Side-chain swaps in an antibody Fv against a DUF3127 domain-containing protein

Target, a DUF3127 domain-containing protein: MEIKGTIKKISATVQISERFRKREFVVEYASNPDYPQPLQFEMVQDRCELLDPFQEGQQVEISFDLRGREWTNPQGQVKYFNTLQAWKLVAEKSSANPAAPKPAKTETGPIPQEQPGWLENETSDDLPF

Starting Fv, numbered sequentially along each chain: VH: QVQLQESGPGLVKPSETLSLTCTVSGFSDSKKNYHWVRQAPGKGLEWLGVIYGSGGTVYNTPFTSRLTISVDTSKNQFSLKLSSVTAADTAVYYCARADQGTLQHWGQGTLVTVSS VL: EIVLTQSPDFQSVTPKEKVTITCRASQSVGRLLHWYQQKPDQSPKLLIKHAKDLLSGIPSRFSGSGSGTDFTLTINSLEAEDAATYYCQQQWDYPYTFGQGTKLEIK

This is the structural model for those sequences.
Amino acid sequence: MEIKGTIKKISATVQISERFRKREFVVEYASNPDYPQPLQFEMVQDRCELLDPFQEGQQVEISFDLRGREWTNPQGQVKYFNTLQAWKLVAEKSSANPAAPKPAKTETGPIPQEQPGWLENETSDDLPF
Amino acid sequence: QVQLQESGPGLVKPSETLSLTCTVSGFSDSKKNYHWVRQAPGKGLEWLGVIYGSGGTVYNTPFTSRLTISVDTSKNQFSLKLSSVTAADTAVYYCARADQGTLQHWGQGTLVTVSS
Amino acid sequence: EIVLTQSPDFQSVTPKEKVTITCRASQSVGRLLHWYQQKPDQSPKLLIKHAKDLLSGIPSRFSGSGSGTDFTLTINSLEAEDAATYYCQQQWDYPYTFGQGTKLEIK
């Protein structure tokens, strides 16, 4: 699955266990430019260094997989956890500026209810910036 | 251009420790990950483990008690030690560097024979 | 551990023919499946990363397809230099694993 967006944050690599390390990053995905969605992705294992040449504010295309897991808590309740696991990051064709926020969009109030439908669609290569 | 070269003894006695070095040349050091892979004669490829640029290691499960991968950054060298070897450890040993998350650069390999 | 099963184990082929090699994973590996070529007495050479992305310098007669559990390496017009053993490899989870290999020989 692929989306396009602007890097908002790049975290440091964290060793979670002896056999697992990850590096989180946040990309703003905006099908509606007035309603950006900060999506948290992770690179794992050998892929953590893929973020090294990238910077906050840069426009990118992210290739990723959806990973889910089920966990039953001590009370017998089943919980579900999802992650966006990136495996490829490519710089978009640059414009004069990174996808900087439009100065006027910050006063825009709540967007009509269509925004939930956009967020609930599966990821695609056609990202509306 | 990056070049990797395995070196070490080609013959090791059973129960002893196999010790190999991978020397990296043609590149200034950076945060790269290095892997060891082996291939028994006439057999397929077996992943042994990785050392990260940060110094952390991950080993394939059968080797966790016998395998040590280490780095000497001052010499651009990575080492493999496999203790308590048997004839089943006879193989060509490769070092490889991950680039863009995949194993794109490989050494030539060195044959290690475990025999009395 | 994720088991990769290649088919066929061996194939004798005529130059200019189309060759298809398959790799089946015991569980989904997304697109984190790579193809290597290994000629006799040489180290493995990465041909295709992420199931279908051809590395720089690899002839365009090589292509890859698939995602999840079923993957295919295709050589559209075999050249004599393509005689080698081909391996698939997954990087979805540790330990990283390879398929058993497919040996191609020229008739």

All structures and binding effects described here are computed predictions rather than measurements.

(1) The first mutant changes heavy Gln100 to Glu and light Pro95 to Asp in the starting Fv, the initial reference. Heavy Gln100 grazes target Leu50, and light Pro95, in CDR-L3, has no lasting target contact. The predicted verdict is a gain, and the mutant becomes the reference. Light Asp95 forms a salt bridge with target Arg19, while heavy Glu100 still only grazes Leu50. Light Tyr94 settles against target Arg19 and Phe20, and heavy Tyr52 against target Asp46, although light Asp93 loses its salt bridge to target Arg67. The new charge pair is a plausible cause, but the swaps are not tested separately.

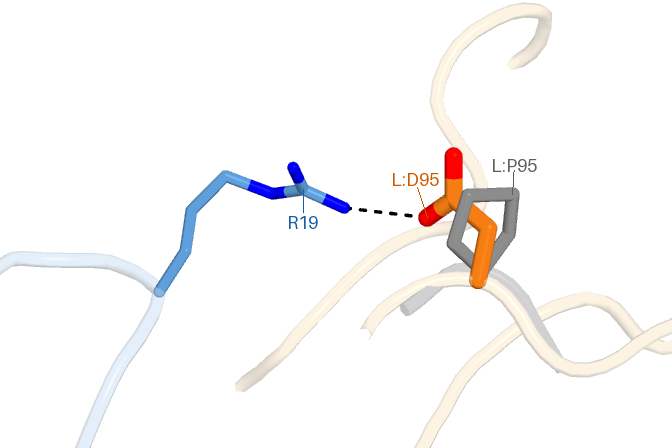
Light Pro95 to Asp beside target Arg19, with the old side chain gray, the new one orange and the target blue. The close-ups each come from a single predicted structure, whose polar contacts are dashed; the text counts only contacts that most of the models share.

(2) Heavy Ser54 to Asn, in CDR-H2, is paired with light Leu32 to Phe, in CDR-L1. The serine brushes target Arg21, and the leucine rests against target Arg47 and Trp87. Compared with the reference, the pair is predicted to reduce affinity sharply, and it is dropped. Heavy Asn54 remains marginal, and light Phe32 keeps the leucine's partners and adds target Gln85. Hydrogen bonds appear elsewhere, but light Trp92 loses its packing against target Asp65. The larger ring may disturb the neighboring fit.

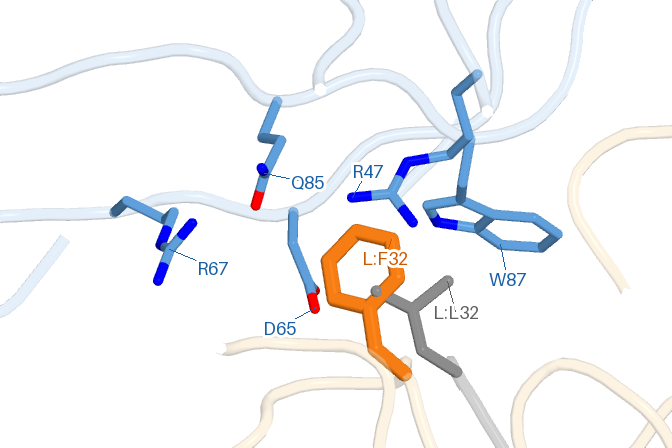
Light Leu32 to Phe, with target Arg47, Asp65, Arg67, Gln85 and Trp87.

(3) Light Asp53 to Glu accompanies light Asp93 to Tyr. The first aspartate, in CDR-L2, forms a salt bridge with target Lys88; the second, in CDR-L3, now has no steady partner. The mutant is a weaker predicted hit than the reference, which stands. Light Glu53 keeps the bridge. Light Tyr93 lies against target Phe20, Val44, Arg67 and Gln85, with hydrogen bonds to Glu42 and Arg67 and a backbone bond to Gln45. These added contacts do not explain the loss, and they show that a busier interface need not be a better one.

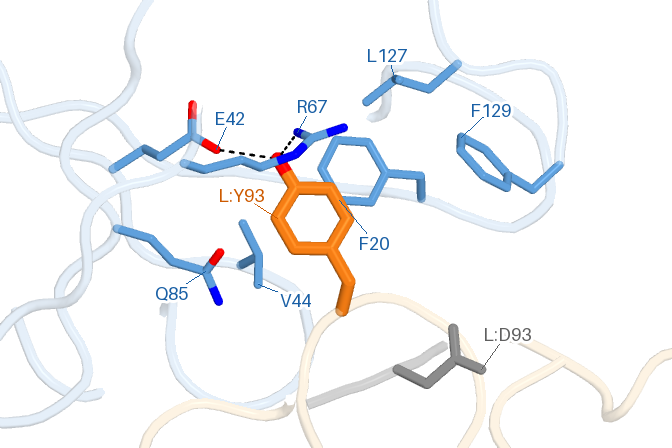
Light Asp93 to Tyr, with target residues including Phe20, Glu42, Val44, Arg67 and Gln85.

(4) Heavy Val58 to Thr and light Arg31 to Lys replace a CDR-H2 residue lying against target Arg19 and a CDR-L1 residue lying against target Trp87. Together they have a roughly neutral influence on modelled binding and are not retained. Both packing contacts survive. Heavy Thr58 adds a hydrogen bond to the Arg19 backbone, and heavy Ser54 one to target Arg21, but heavy Tyr52 loses its bond to target Gln45 and its packing against Asp46. These gains and losses may cancel.

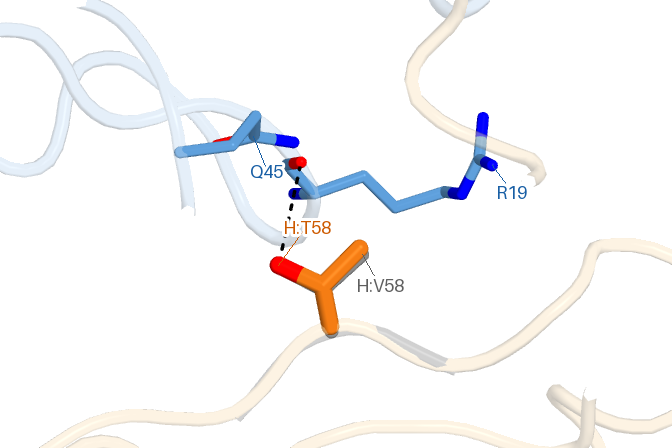
Heavy Val58 to Thr near target Arg19 and Gln45, with the old binder overlaid on the new pose.

(5) Light Trp92 to Gln and light Asp93 to Glu alter adjacent CDR-L3 positions. The tryptophan covers target Asp65 and Arg67, while the aspartate has no stable contact. The computed verdict is a loss, leaving the reference in place. The pose shifts, both new residues hydrogen-bond to target Gln85, and backbone bonds form to target Arg47 and Gln45. Light Gln92 still meets Arg67 but no longer Asp65. Polar contacts may be a poor substitute for the broad indole surface.

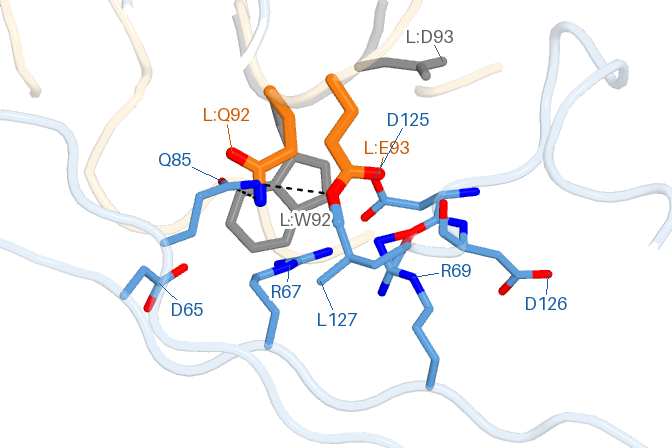
Light Trp92 to Gln and Asp93 to Glu near target Asp65, Arg67, Arg69 and Gln85, with the old binder overlaid on the new pose.

(6) Heavy Gly101 to Leu is combined with light Tyr94 to Phe. The glycine, in CDR-H3, skims target Asp46 and Leu50, and the tyrosine packs against target Arg19 and Phe20. The swaps are predicted to reduce affinity greatly relative to the reference and are discarded. The mutant cannot be placed reliably on the target, so its contacts are unknown. Leucine could crowd the interface or restrict the loop, or the missing tyrosine hydroxyl could matter.

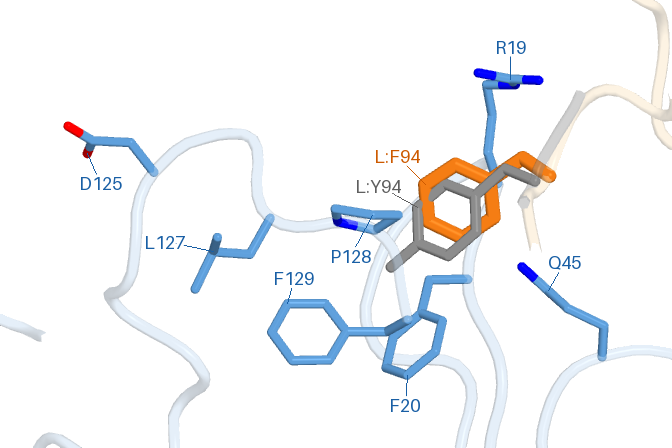
Light Tyr94 to Phe, with target residues including Arg19, Phe20 and Gln45.

(7) Heavy Leu103 to Ile comes with light Asp53 to Glu. The leucine, in CDR-H3, makes no steady target contact, and the aspartate pairs with target Lys88. This mutant is a stronger predicted hit and becomes the reference. Heavy Ile103 also lacks a target partner, light Glu53 keeps the salt bridge, and light Tyr94 loses its packing against target Arg19. The contacts offer no clear explanation; glutamate's longer reach or an altered CDR-H3 shape might contribute. Since light Glu53 also appears in the unfavorable mutant 3, it does not guarantee a gain.

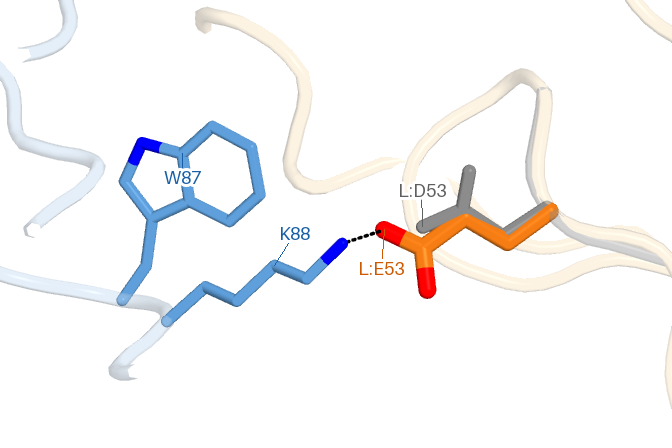
Light Asp53 to Glu near target Trp87 and Lys88, with the old binder overlaid on the new pose.

(8) Heavy Val58 to Asn is paired with light Trp92 to Glu. The valine rests against target Arg19; the tryptophan covers target Asp65 and Arg67 and has a backbone hydrogen bond to the latter. These interface swaps disfavor predicted binding and are not kept. Heavy Asn58 retains the packing and adds a hydrogen bond to Arg19. Light Glu92 forms a salt bridge with Arg67 but sits close to the negative Asp65. Repulsion and lost aromatic packing probably outweigh the new bridge.

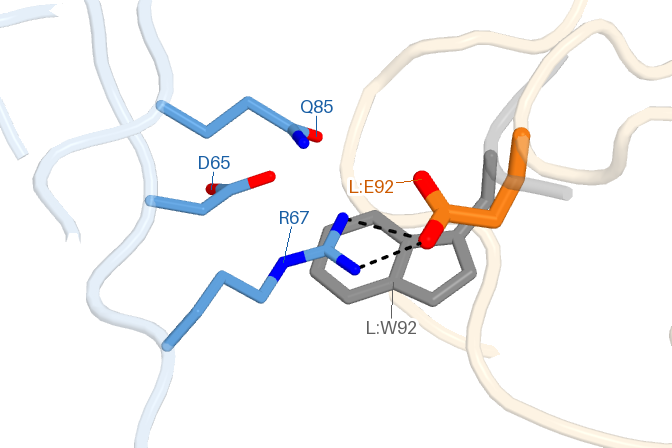
Light Trp92 to Glu, with target Asp65, Arg67 and Gln85.

(9) Heavy Ser28 to Phe joins heavy Ala98 to Ser. The original serine, in CDR-H1, has no persistent target contact, and the alanine, in CDR-H3, just reaches target Asp46. The predicted verdict is neutral, and the reference is unchanged. Heavy Phe28 finds no partner. Heavy Ser98 hydrogen-bonds to Asp46, but light Tyr96 loses its own bond to that residue, suggesting an exchange of donors with little net benefit.

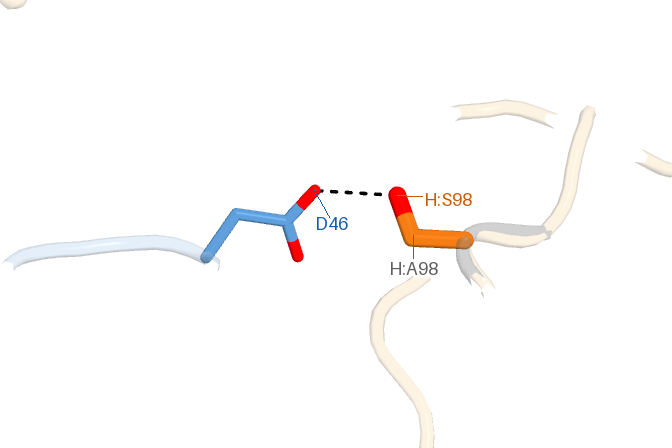
Heavy Ala98 to Ser near target Asp46, with the old binder overlaid on the new pose.

(10) Heavy Ile103 to Phe accompanies light Arg31 to Phe. The isoleucine has no regular target partner, and the arginine lies against target Trp87. The pair is expected to lower affinity compared with the reference and is set aside. Light Phe31 still packs against Trp87, and heavy Phe103 gains no contact, so the contacts leave the loss unexplained. Removing a positive charge near target Glu2, the arginine's salt-bridge partner in the starting Fv, may matter, as may extra bulk in CDR-H3.

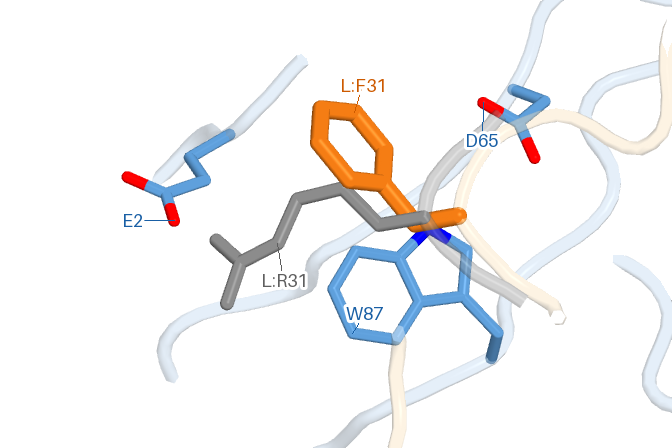
Light Arg31 to Phe, with target Glu2, Asp65 and Trp87.

(11) Heavy His35 to Arg is combined with heavy Tyr59 to Trp. The histidine, in CDR-H1, hydrogen-bonds to target Asp46, and the tyrosine, in CDR-H2, has a backbone bond to target Arg19. The mutant is modelled as a weaker hit, so the reference stays. Heavy Arg35 forms a salt bridge with Asp46, and heavy Trp59 preserves the backbone bond. No lost contact accounts for the result, but accommodating the larger side chains may cost more than the charge pair returns.

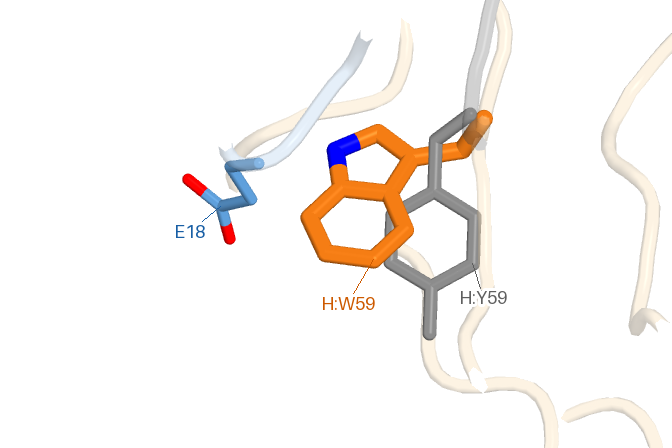
Heavy Tyr59 to Trp near target Glu18, with the old binder overlaid on the new pose.

(12) Heavy Tyr52 to Ile comes with light Arg31 to Ile. The CDR-H2 tyrosine lies against target Arg21, Gln45 and Asp46 and hydrogen-bonds to Gln45; the arginine contacts target Trp87. These swaps strongly disfavor predicted binding and are dropped. No dependable binding arrangement emerges. Isoleucine has neither the tyrosine's flat ring nor its hydroxyl, which is a likely cause, although losing the arginine may contribute.

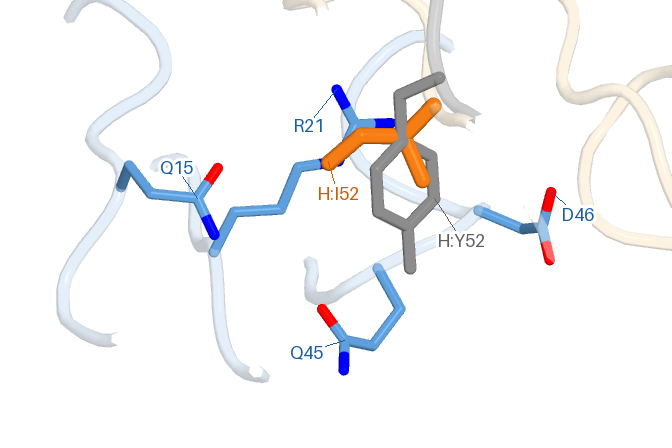
Heavy Tyr52 to Ile near target Gln15, Arg21, Gln45 and Asp46, with the mutant overlaid on the earlier design's pose.

(13) Heavy Gly26 to Arg and heavy Asn33 to His both fall in CDR-H1. The glycine has no steady target contact, whereas the asparagine hydrogen-bonds to target Asp46 and Glu49. The computed verdict is a large loss, and the reference holds. Heavy Arg26 finds no partner, and heavy His33 keeps the Glu49 bond but only packs against Asp46. Heavy Tyr52 gains a bond to Asp46, while heavy Tyr59 loses its backbone bond to target Arg19. The ring may upset this polar network, or replacing glycine may strain the loop.

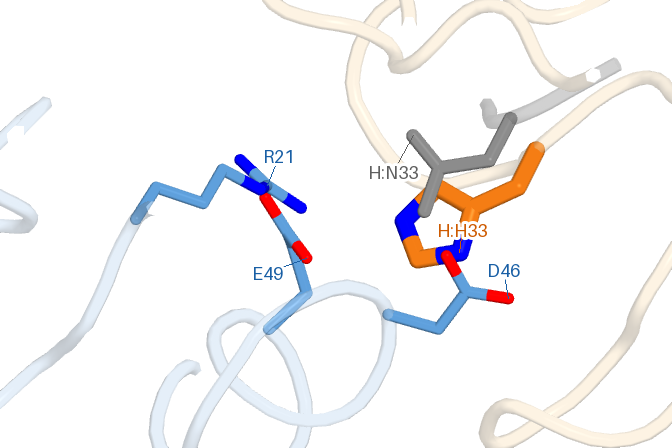
Heavy Asn33 to His, with target Arg21, Asp46 and Glu49.

(14) Heavy Gly26 to Phe is paired with light Trp92 to Tyr. The glycine lacks a target partner, and the tryptophan spans target Asp65 and Arg67. The pair is predicted to reduce affinity relative to the reference and is not adopted. The pose shifts, and heavy Phe26 makes no lasting contact. Light Tyr92 packs against and hydrogen-bonds to Arg67 but no longer covers Asp65. Even another aromatic ring may be too small here, though an effect of replacing the glycine cannot be excluded.

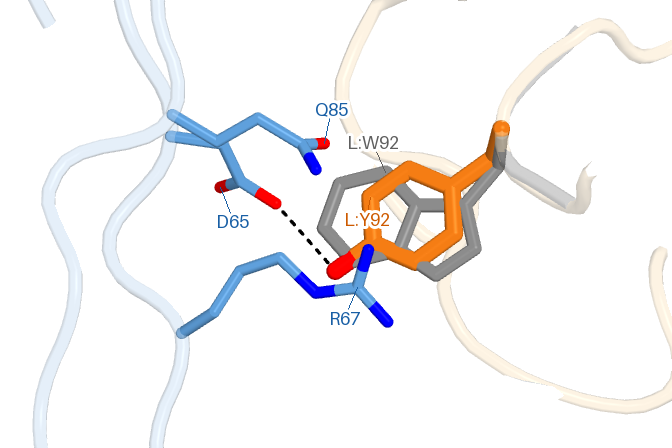
Light Trp92 to Tyr near target Asp65, Arg67 and Gln85, with the old binder overlaid on the new pose.

The best design overall is mutant 7, which carries heavy Gln100 to Glu, heavy Leu103 to Ile, light Asp53 to Glu and light Pro95 to Asp. It is predicted to bind far better than the starting Fv, with moderate confidence in the modelled interface.

Final Fv: VH: QVQLQESGPGLVKPSETLSLTCTVSGFSDSKKNYHWVRQAPGKGLEWLGVIYGSGGTVYNTPFTSRLTISVDTSKNQFSLKLSSVTAADTAVYYCARADEGTIQHWGQGTLVTVSS VL: EIVLTQSPDFQSVTPKEKVTITCRASQSVGRLLHWYQQKPDQSPKLLIKHAKELLSGIPSRFSGSGSGTDFTLTINSLEAEDAATYYCQQQWDYDYTFGQGTKLEIK

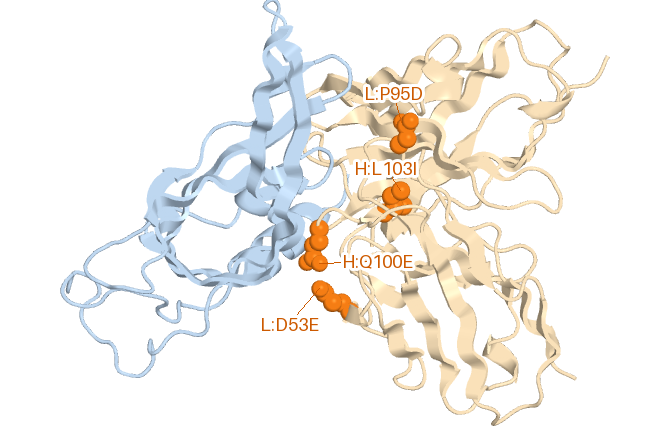
The final complex, with the target pale blue, the binder pale orange and side chains that differ from the start as orange spheres.

The predictions favor a binder that meets target Arg19 and Lys88 with acidic side chains, here light Asp95 and Glu53, although each arrives with a second swap that may share the credit. Around target Asp46 they favor the hydrogen-bonding set of heavy Asn33, heavy His35 and light Tyr96. Aromatic side chains supply much of the packing: heavy Tyr52 against target Arg21, Gln45 and Asp46, light Tyr94 against target Phe20 and Gln45, and light Trp92 against target Asp65 and Arg67. Light Arg31, Leu32 and His50 pack around target Trp87.

With the caution that all swaps are paired, the predictions argue against replacing light Trp92 or heavy Tyr52, making light position 31 hydrophobic, or adding bulk at heavy positions 33, 35 and 101 or light position 32. They favor adding complementary charge while preserving this packing, and extra contacts alone do not ensure better predicted binding.